Substitutions in a nanobody directed against CutA

The nanobody covers a patch of helix, strand and loop on CutA, a divalent-cation tolerance protein from Alphaproteobacteria. This surface mixes exposed aromatic rings with acidic side chains and a few lysines.

Target sequence: MRKKDNSYILVYVTTDSEIEAIKLTKLVLNNKLAACSNIINGSKSFYWWNNEINESKECIIFFKTNLKNEEKLIEKVIKNHSYDNPCVISIPILKGNETFLSWIDKETKLN

Starting nanobody sequence: EVQLVESGGGVVQPGGSLRLSCVASRIIVSKRAMAWYRQTPGNQRDWLATIKSNGKLLYADSVKGRFTVSRDNAKNTVYLQMNSLRPEDTALYYCRDRRGGYWGQGTLVTVSS

The two are predicted to dock like this:
């Protein structure tokens, strides 16, 4: 997947609680690193841990932002995430309505 | 098999303090993110505090400034110091490594006059 200078992205994050997801959302939005987030509660997660497949419930966060904020957003979330190795990954937005994408740029300007 | 045993709960008056302990076996608490949760009847377990393997501390807003997570590596134990306790802190308290799969029985904290 190629990145463009004016590209837009989703940043996908998982947490083990809605409380943490809200805390990370407020942190990211207050620092103008994303325009908005969606929190999806009740995700069923499966992963290897201690040589077993573990199951847990997690929350998913989707941050909507532009590419120029990608690295700062990822770094801020990792620093403040309660997992030692959290999932914080970028998903490119190939196309979207221009007024919404312009709104992302407007809401991520620092002043 | 990893085991985490919580203790130190009890009955305390509002404004009081308690220190919870979590003794671990078959994991090294200093090499993992360790966390405290609480649960009231009919609700999901709520995350409260984490001590990461690098020593960084994270707290839920509801307990920040009142609760302190720490660890004693020699005893392979994680602690939750709870100060300025309120009736809404009444819950069953659990510790867990952040990615572990099992919940123990927890330790009950009751805050009432």
């Amino acid at each position: 997947m190629r990145k463009k200078d004016n590209s837009y992205i989703l940043v996908y994050v998982t947490t083990d609680s809605e409380i943490e997801a809200i805390k990370l959302t407020k942190l990211v939005l207050n620092n103008k690193l994303a325009a908005c987030s969606n929190i999806i509660n009740g995700s069923k997660s499966f992963y290897w841990w201690n040589n077993e497949i573990n199951e847990s419930k997690e929350c998913i966060i989707f941050f909507k932002t532009n590419l120029k904020n990608e690295e700062k957003l990822i770094e801020k979330v990792i620093k403040n995430h309660s997992y030692d190795n959290p999932c914080v990954i970028s998903i490119p937005i190939l196309k979207g309505n221009e007024t919404f994408l312009s709104w992302i740029d407007k809401e991520t300007k620092l002043n | 098999e990893v085991q985490l045993v919580e203790s130190g709960g009890g009955v305390v008056q509002p404004g009081g303090s308690l220190r919870l302990s979590c003794v671990a076996s078959r994991i090294i608490v200093s090499k993992r993110a360790m966390a405290w949760y609480r649960q009231t009847p009919g609700n999901q377990r709520d995350w409260l505090a984490t001590i990461k393997s690098n020593g960084k501390l994270l707290y839920a807003d509801s307990v920040k400034g009142r609760f302190t997570v720490s660890r004693d590596n020699a005893k392979n134990t994680v602690y939750l110091q709870m100060n300025s306790l309120r009736p809404e802190d009444t819950a069953l308290y659990y510790c867990r490594d952040r990615r572990g799969g099992y919940w123990g029985q927890g330790t009950l904290v009751t805050v009432s006059s």

All structures and outcomes described here are computed, and none is measured in the laboratory. Numbering is sequential along each chain and follows no antibody scheme. Each design makes one substitution in the running best, initially the starting nanobody, and is compared with it.

Changing leucine 58 to isoleucine in CDR2 is predicted to strengthen binding. Leucine lies against target Asn80, His81 and Ser82, whereas isoleucine touches only Asn80, and binder Arg98 gains contact with target Asp16. The β-branched side chain may fit better, although its smaller footprint does not explain the gain. Ile58 is carried forward.

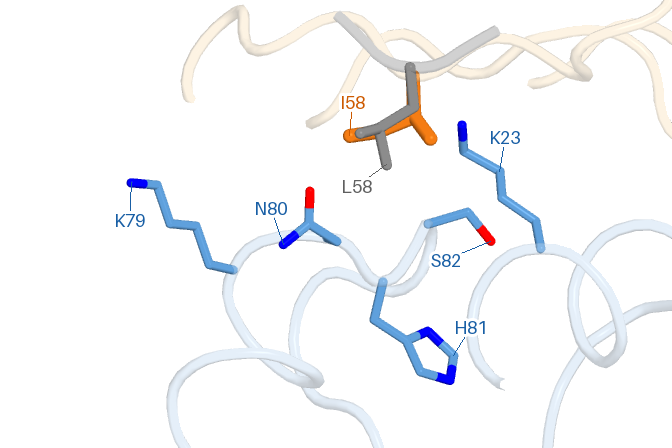
Leucine 58 to isoleucine near target Asn80, His81 and Ser82, with the old side chain gray, the new one orange and target residues blue. Each close-up shows one of several predicted models, with close polar atoms joined by dashes; some don't hold up in repeat predictions, and the text doesn't count them.

With lysine 56 to glutamine, also in CDR2, computed binding goes up. Both residues hydrogen-bond to the backbone of target Lys79, but glutamine does so without bringing a positive charge near that lysine, a plausible advantage. Target Lys23 also loses a salt bridge with binder Asp61 and a like-charge approach from binder Lys64. Gln56 is kept.

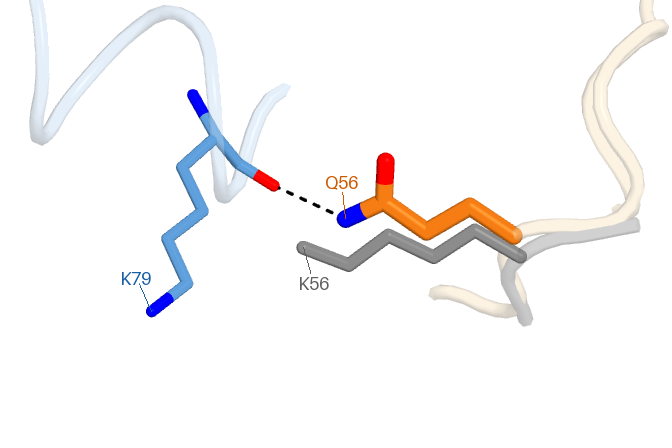
Lysine 56 to glutamine beside target Lys79.

The reversal, isoleucine 58 to leucine, ranks lower. Leucine again reaches target His81 and Ser82, the Asp61 salt bridge returns, and binder Arg98 exchanges target Glu58 and Tyr83 for Glu20 and Ser82. Isoleucine is thus favored with either lysine or glutamine at binder position 56, and it stays.

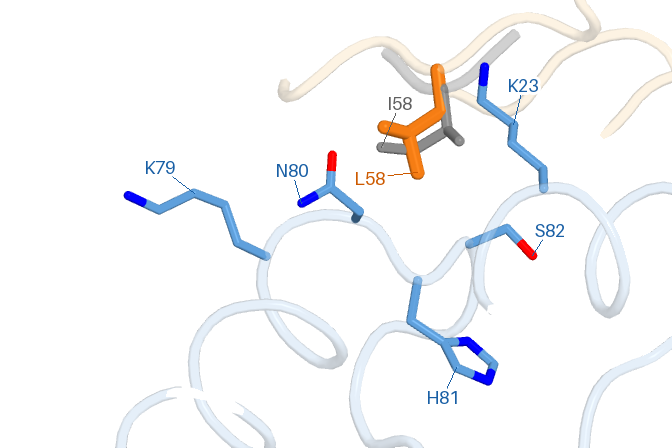
Isoleucine 58 to leucine near target Asn80, His81 and Ser82.

Substituting tyrosine 102 to glutamate in CDR3 leaves predicted binding about the same. The tyrosine rests against target Trp49, while glutamate finds no steady partner. Binder Ile27 moves onto Trp49, perhaps compensating, amid other gains and losses across the interface. The running best retains Tyr102.

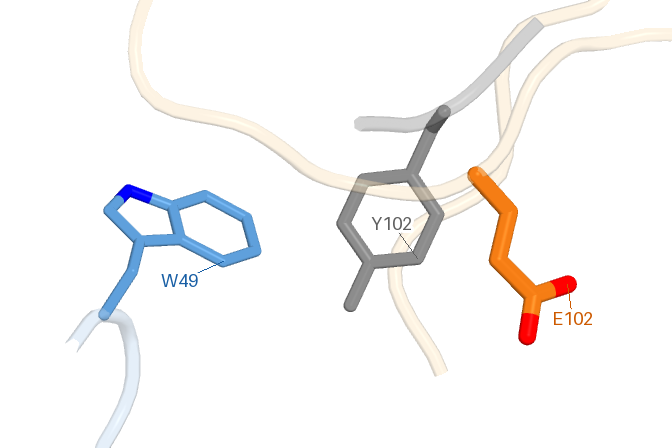
Tyrosine 102 to glutamate beside target Trp49.

For arginine 32 to asparagine in CDR1, the predicted effect is positive. Arginine lies against target Trp49, whereas asparagine only grazes Trp49 and Asp84. Binder Ile27 and Asp97 now meet the tryptophan, suggesting that the shorter side chain makes room for them, though binder Arg98 loses its bonds to target Glu58 and Tyr83. Asn32 joins the running best.

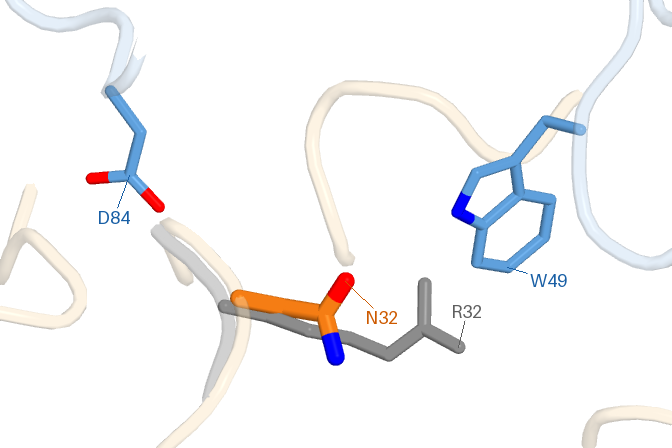
Arginine 32 to asparagine near target Trp49 and Asp84.

Changing glutamine 56 to asparagine is predicted to weaken binding. The hydrogen bond to the backbone of target Lys79 disappears, and binder Asp97 leaves target Trp49. Asparagine offers the same amide but is one methylene shorter, probably too short to reach. Gln56 remains.

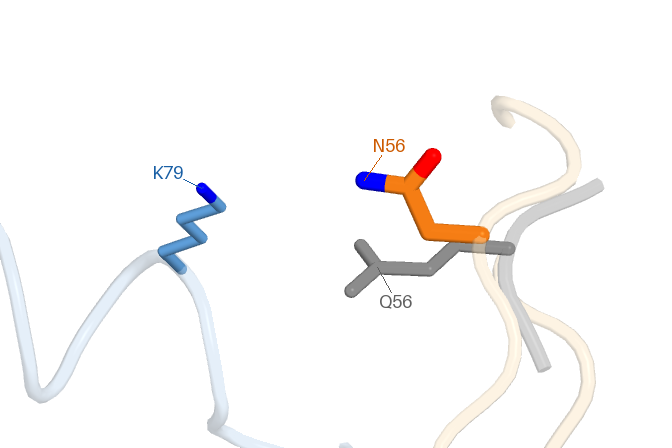
Glutamine 56 to asparagine beside target Lys79.

Computed binding goes down with glutamine 56 to tryptophan. The indole leans on target Lys79 but does not reproduce the backbone hydrogen bond. Bulk appears to be a poor replacement for a well-placed polar group here, and the substitution is dropped.

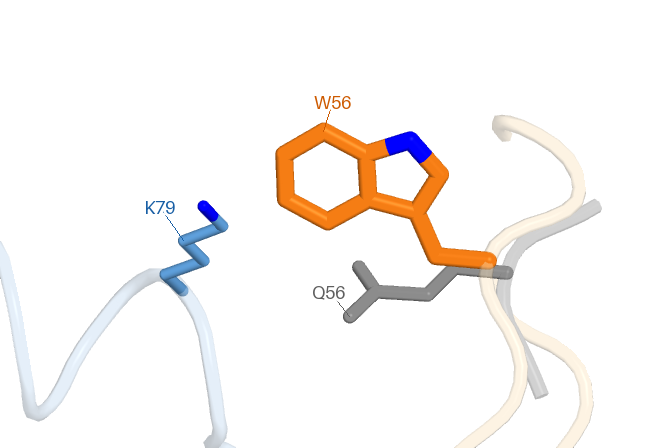
Glutamine 56 to tryptophan beside target Lys79.

The design with tyrosine 102 to histidine ranks lower and is set aside. In the running best, the tyrosine now just brushes target Glu52, and histidine has no steady contact. Glutamate also lacked a partner yet carried no penalty in the earlier background, so the contacts do not explain this result.

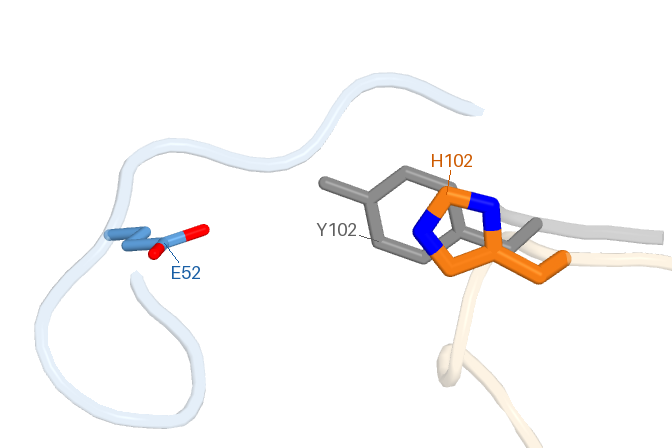
Tyrosine 102 to histidine beside target Glu52.

The predicted effect of arginine 98 to aspartate in CDR3 is negative. Aspartate preserves the contact with target Tyr83 and adds a hydrogen bond to the backbone of target Asp84. It also places a negative charge close to that residue's carboxylate, and repulsion likely outweighs the new bond. The running best is unchanged.

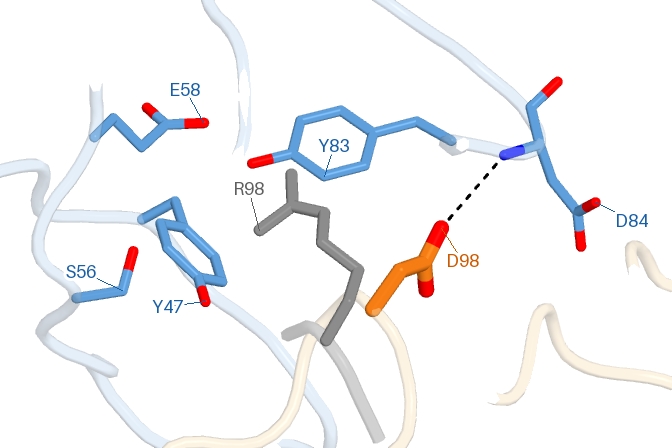
Arginine 98 to aspartate near target Tyr83 and Asp84.

Next door, arginine 99 to tryptophan makes little difference to computed binding. Both residues form a main-chain hydrogen bond with target Tyr47 and touch target Trp49, and the indole also spreads over target Tyr47, Glu58 and Tyr83. Loss of the salt bridge between binder Arg96 and target Asp16 may offset the wider contact. Arg99 stays.

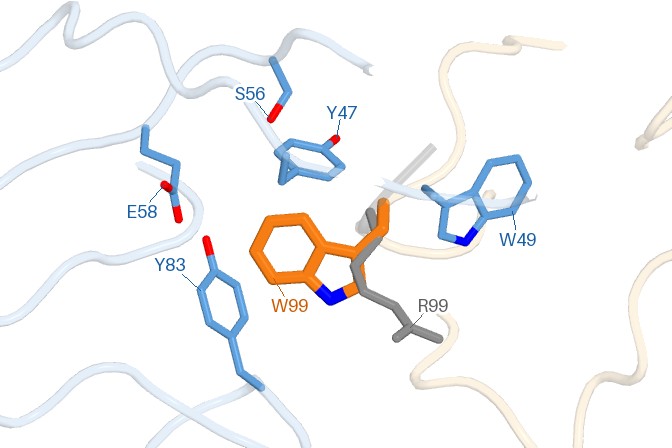
Arginine 99 to tryptophan among target Tyr47, Trp49, Glu58 and Tyr83.

Substituting arginine 99 to tyrosine is predicted to weaken binding. Tyrosine preserves the main-chain bond and sits against target Tyr47 and Trp49, but binder Ile27 and Asp97 both come away from Trp49. Those losses may count for more than the bonds that binder Arg98 regains with target Glu58 and Tyr83. The tyrosine is not adopted.

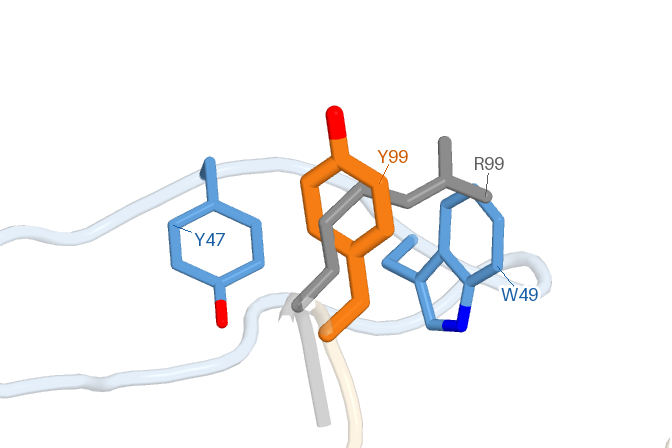
Arginine 99 to tyrosine beside target Tyr47 and Trp49.

With arginine 98 to asparagine, the design ranks higher. Asparagine stays against target Tyr83 and adds a hydrogen bond to the backbone of target Ser82. Binder Asp97 now hydrogen-bonds to target Trp49 and binder Arg99 reaches Tyr83, although binder Ile27 leaves Trp49. The neutral amide seems to offer a short polar group without aspartate's repulsion from target Asp84. Asn98 is carried forward.

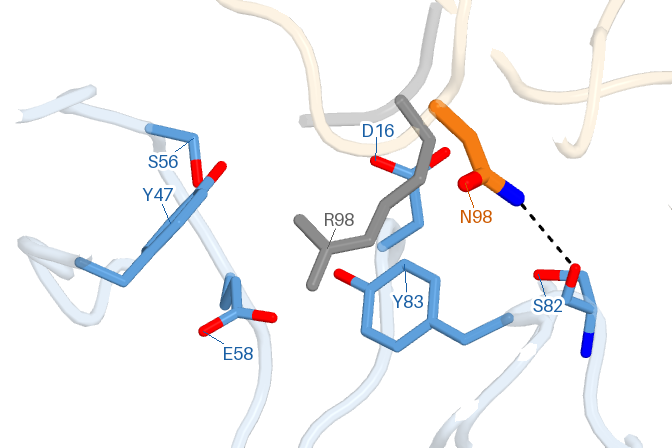
Arginine 98 to asparagine near target Ser82 and Tyr83.

Computed binding goes down sharply with arginine 99 to glycine. Arginine bonds to target Tyr47 through its main chain and lies against Tyr47, Trp49 and Tyr83, whereas glycine only skims Tyr47 and Trp49. The hydrogen bonds from binder Asp97 and Asn98 also vanish, suggesting that the long side chain steadies the surrounding loop. Arg99 is retained.

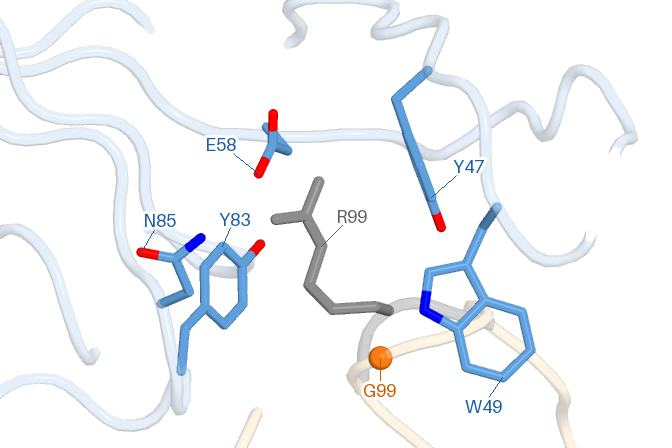
Arginine 99 to glycine among target Tyr47, Trp49 and Tyr83.

The design with arginine 99 to serine ranks far lower and is discarded. Serine touches only target Trp49, and the main-chain bond to Tyr47 is gone. Binder Asp97 and Asn98 again lose their hydrogen bonds, and Asn98 also leaves target Tyr83. Serine is probably too small to span the aromatic cluster.

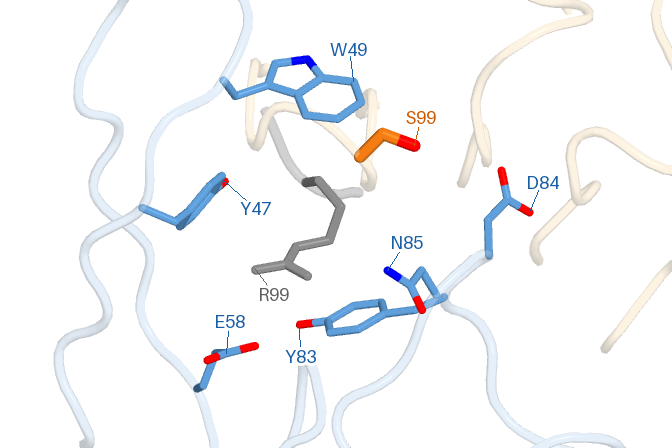
Arginine 99 to serine among target Tyr47, Trp49 and Tyr83.

For alanine 33 to aspartate in CDR1, the predicted effect is strongly negative. Alanine hydrogen-bonds through its main chain to target Asp84, but with aspartate the complex cannot be modelled reliably. Crowding and repulsion beside Asp84 are plausible causes, though there are no dependable contacts to confirm either. Ala33 stays.

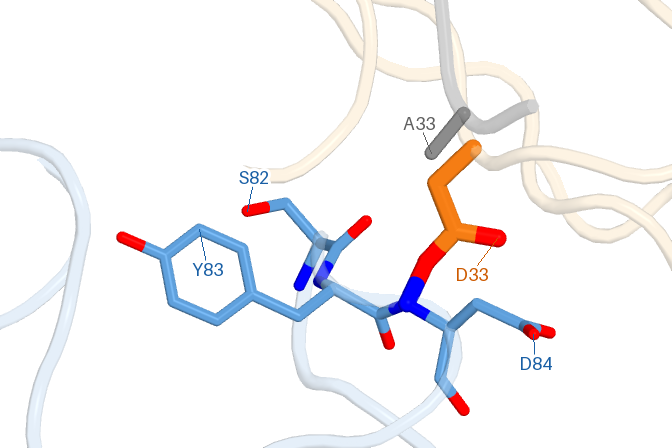
Alanine 33 to aspartate near target Ser82, Tyr83 and Asp84.

Changing arginine 99 to glutamine is predicted to weaken binding greatly. Glutamine keeps the main-chain bond to target Tyr47 and still touches Trp49, but no longer lies against Tyr47 or Tyr83. Binder Asp97 and Asn98 lose their hydrogen bonds, and binder Tyr37 loosens its contact with target Asp16. The main-chain bond appears insufficient without a larger side chain, and arginine remains.

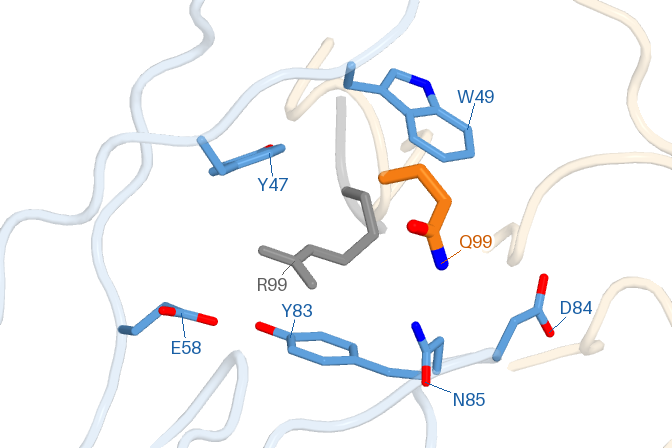
Arginine 99 to glutamine among target Tyr47, Trp49 and Tyr83.

With glycine 100 to arginine in CDR3, computed binding goes down steeply. Glycine lies lightly against target Trp49 and Asn54, while arginine meets target Ser56, and binder Asp97 loses its hydrogen bond to Trp49. The loop may need glycine's small size or backbone freedom, so this substitution is not kept.

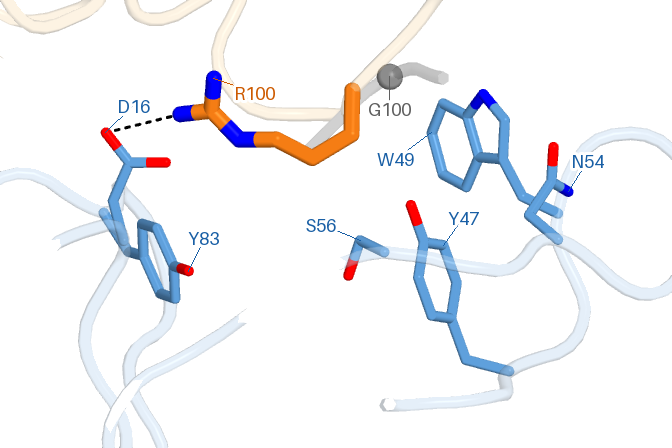
Glycine 100 to arginine near target Trp49, Asn54 and Ser56.

The best design overall combines arginine 32 to asparagine, lysine 56 to glutamine, leucine 58 to isoleucine and arginine 98 to asparagine. It ranks far higher than the starting nanobody, and its interface is predicted with confidence.

Final nanobody sequence: EVQLVESGGGVVQPGGSLRLSCVASRIIVSKNAMAWYRQTPGNQRDWLATIKSNGQLIYADSVKGRFTVSRDNAKNTVYLQMNSLRPEDTALYYCRDNRGGYWGQGTLVTVSS

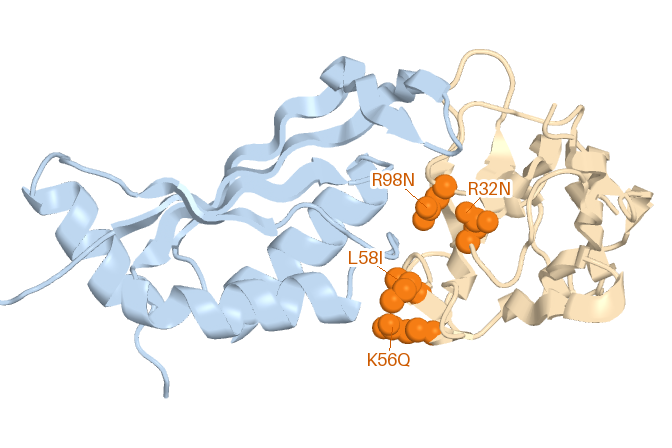
The final complex, with the target pale blue, the binder pale orange and side chains that differ from the start as orange spheres.

The predictions favor a binder that covers the target's aromatic cluster of Tyr47, Trp49 and Tyr83 while hydrogen-bonding along the backbone from Lys79 to Tyr83. At the cluster, binder position 99 needs a large side chain: arginine serves, tryptophan roughly matches it, tyrosine falls short, and glycine, serine and glutamine are heavily penalized. Asparagine is preferred to arginine at position 32, where it seems to leave Trp49 open to binder Asp97. Along the target backbone, the favored binder residues are a neutral amide with sufficient reach at 56, isoleucine at 58 and a short neutral amide at 98.

The modelled interface also draws on binder residues that were never varied: Tyr37 and Arg96 at target Asp16, Trp47 on the helix bearing Ile19, and Lys52 and Ser53 along the loop from His81 to Asp84. The predictions argue against aspartate at binder positions 33 and 98, both close to target Asp84, against arginine in place of Gly100, and against histidine in place of Tyr102.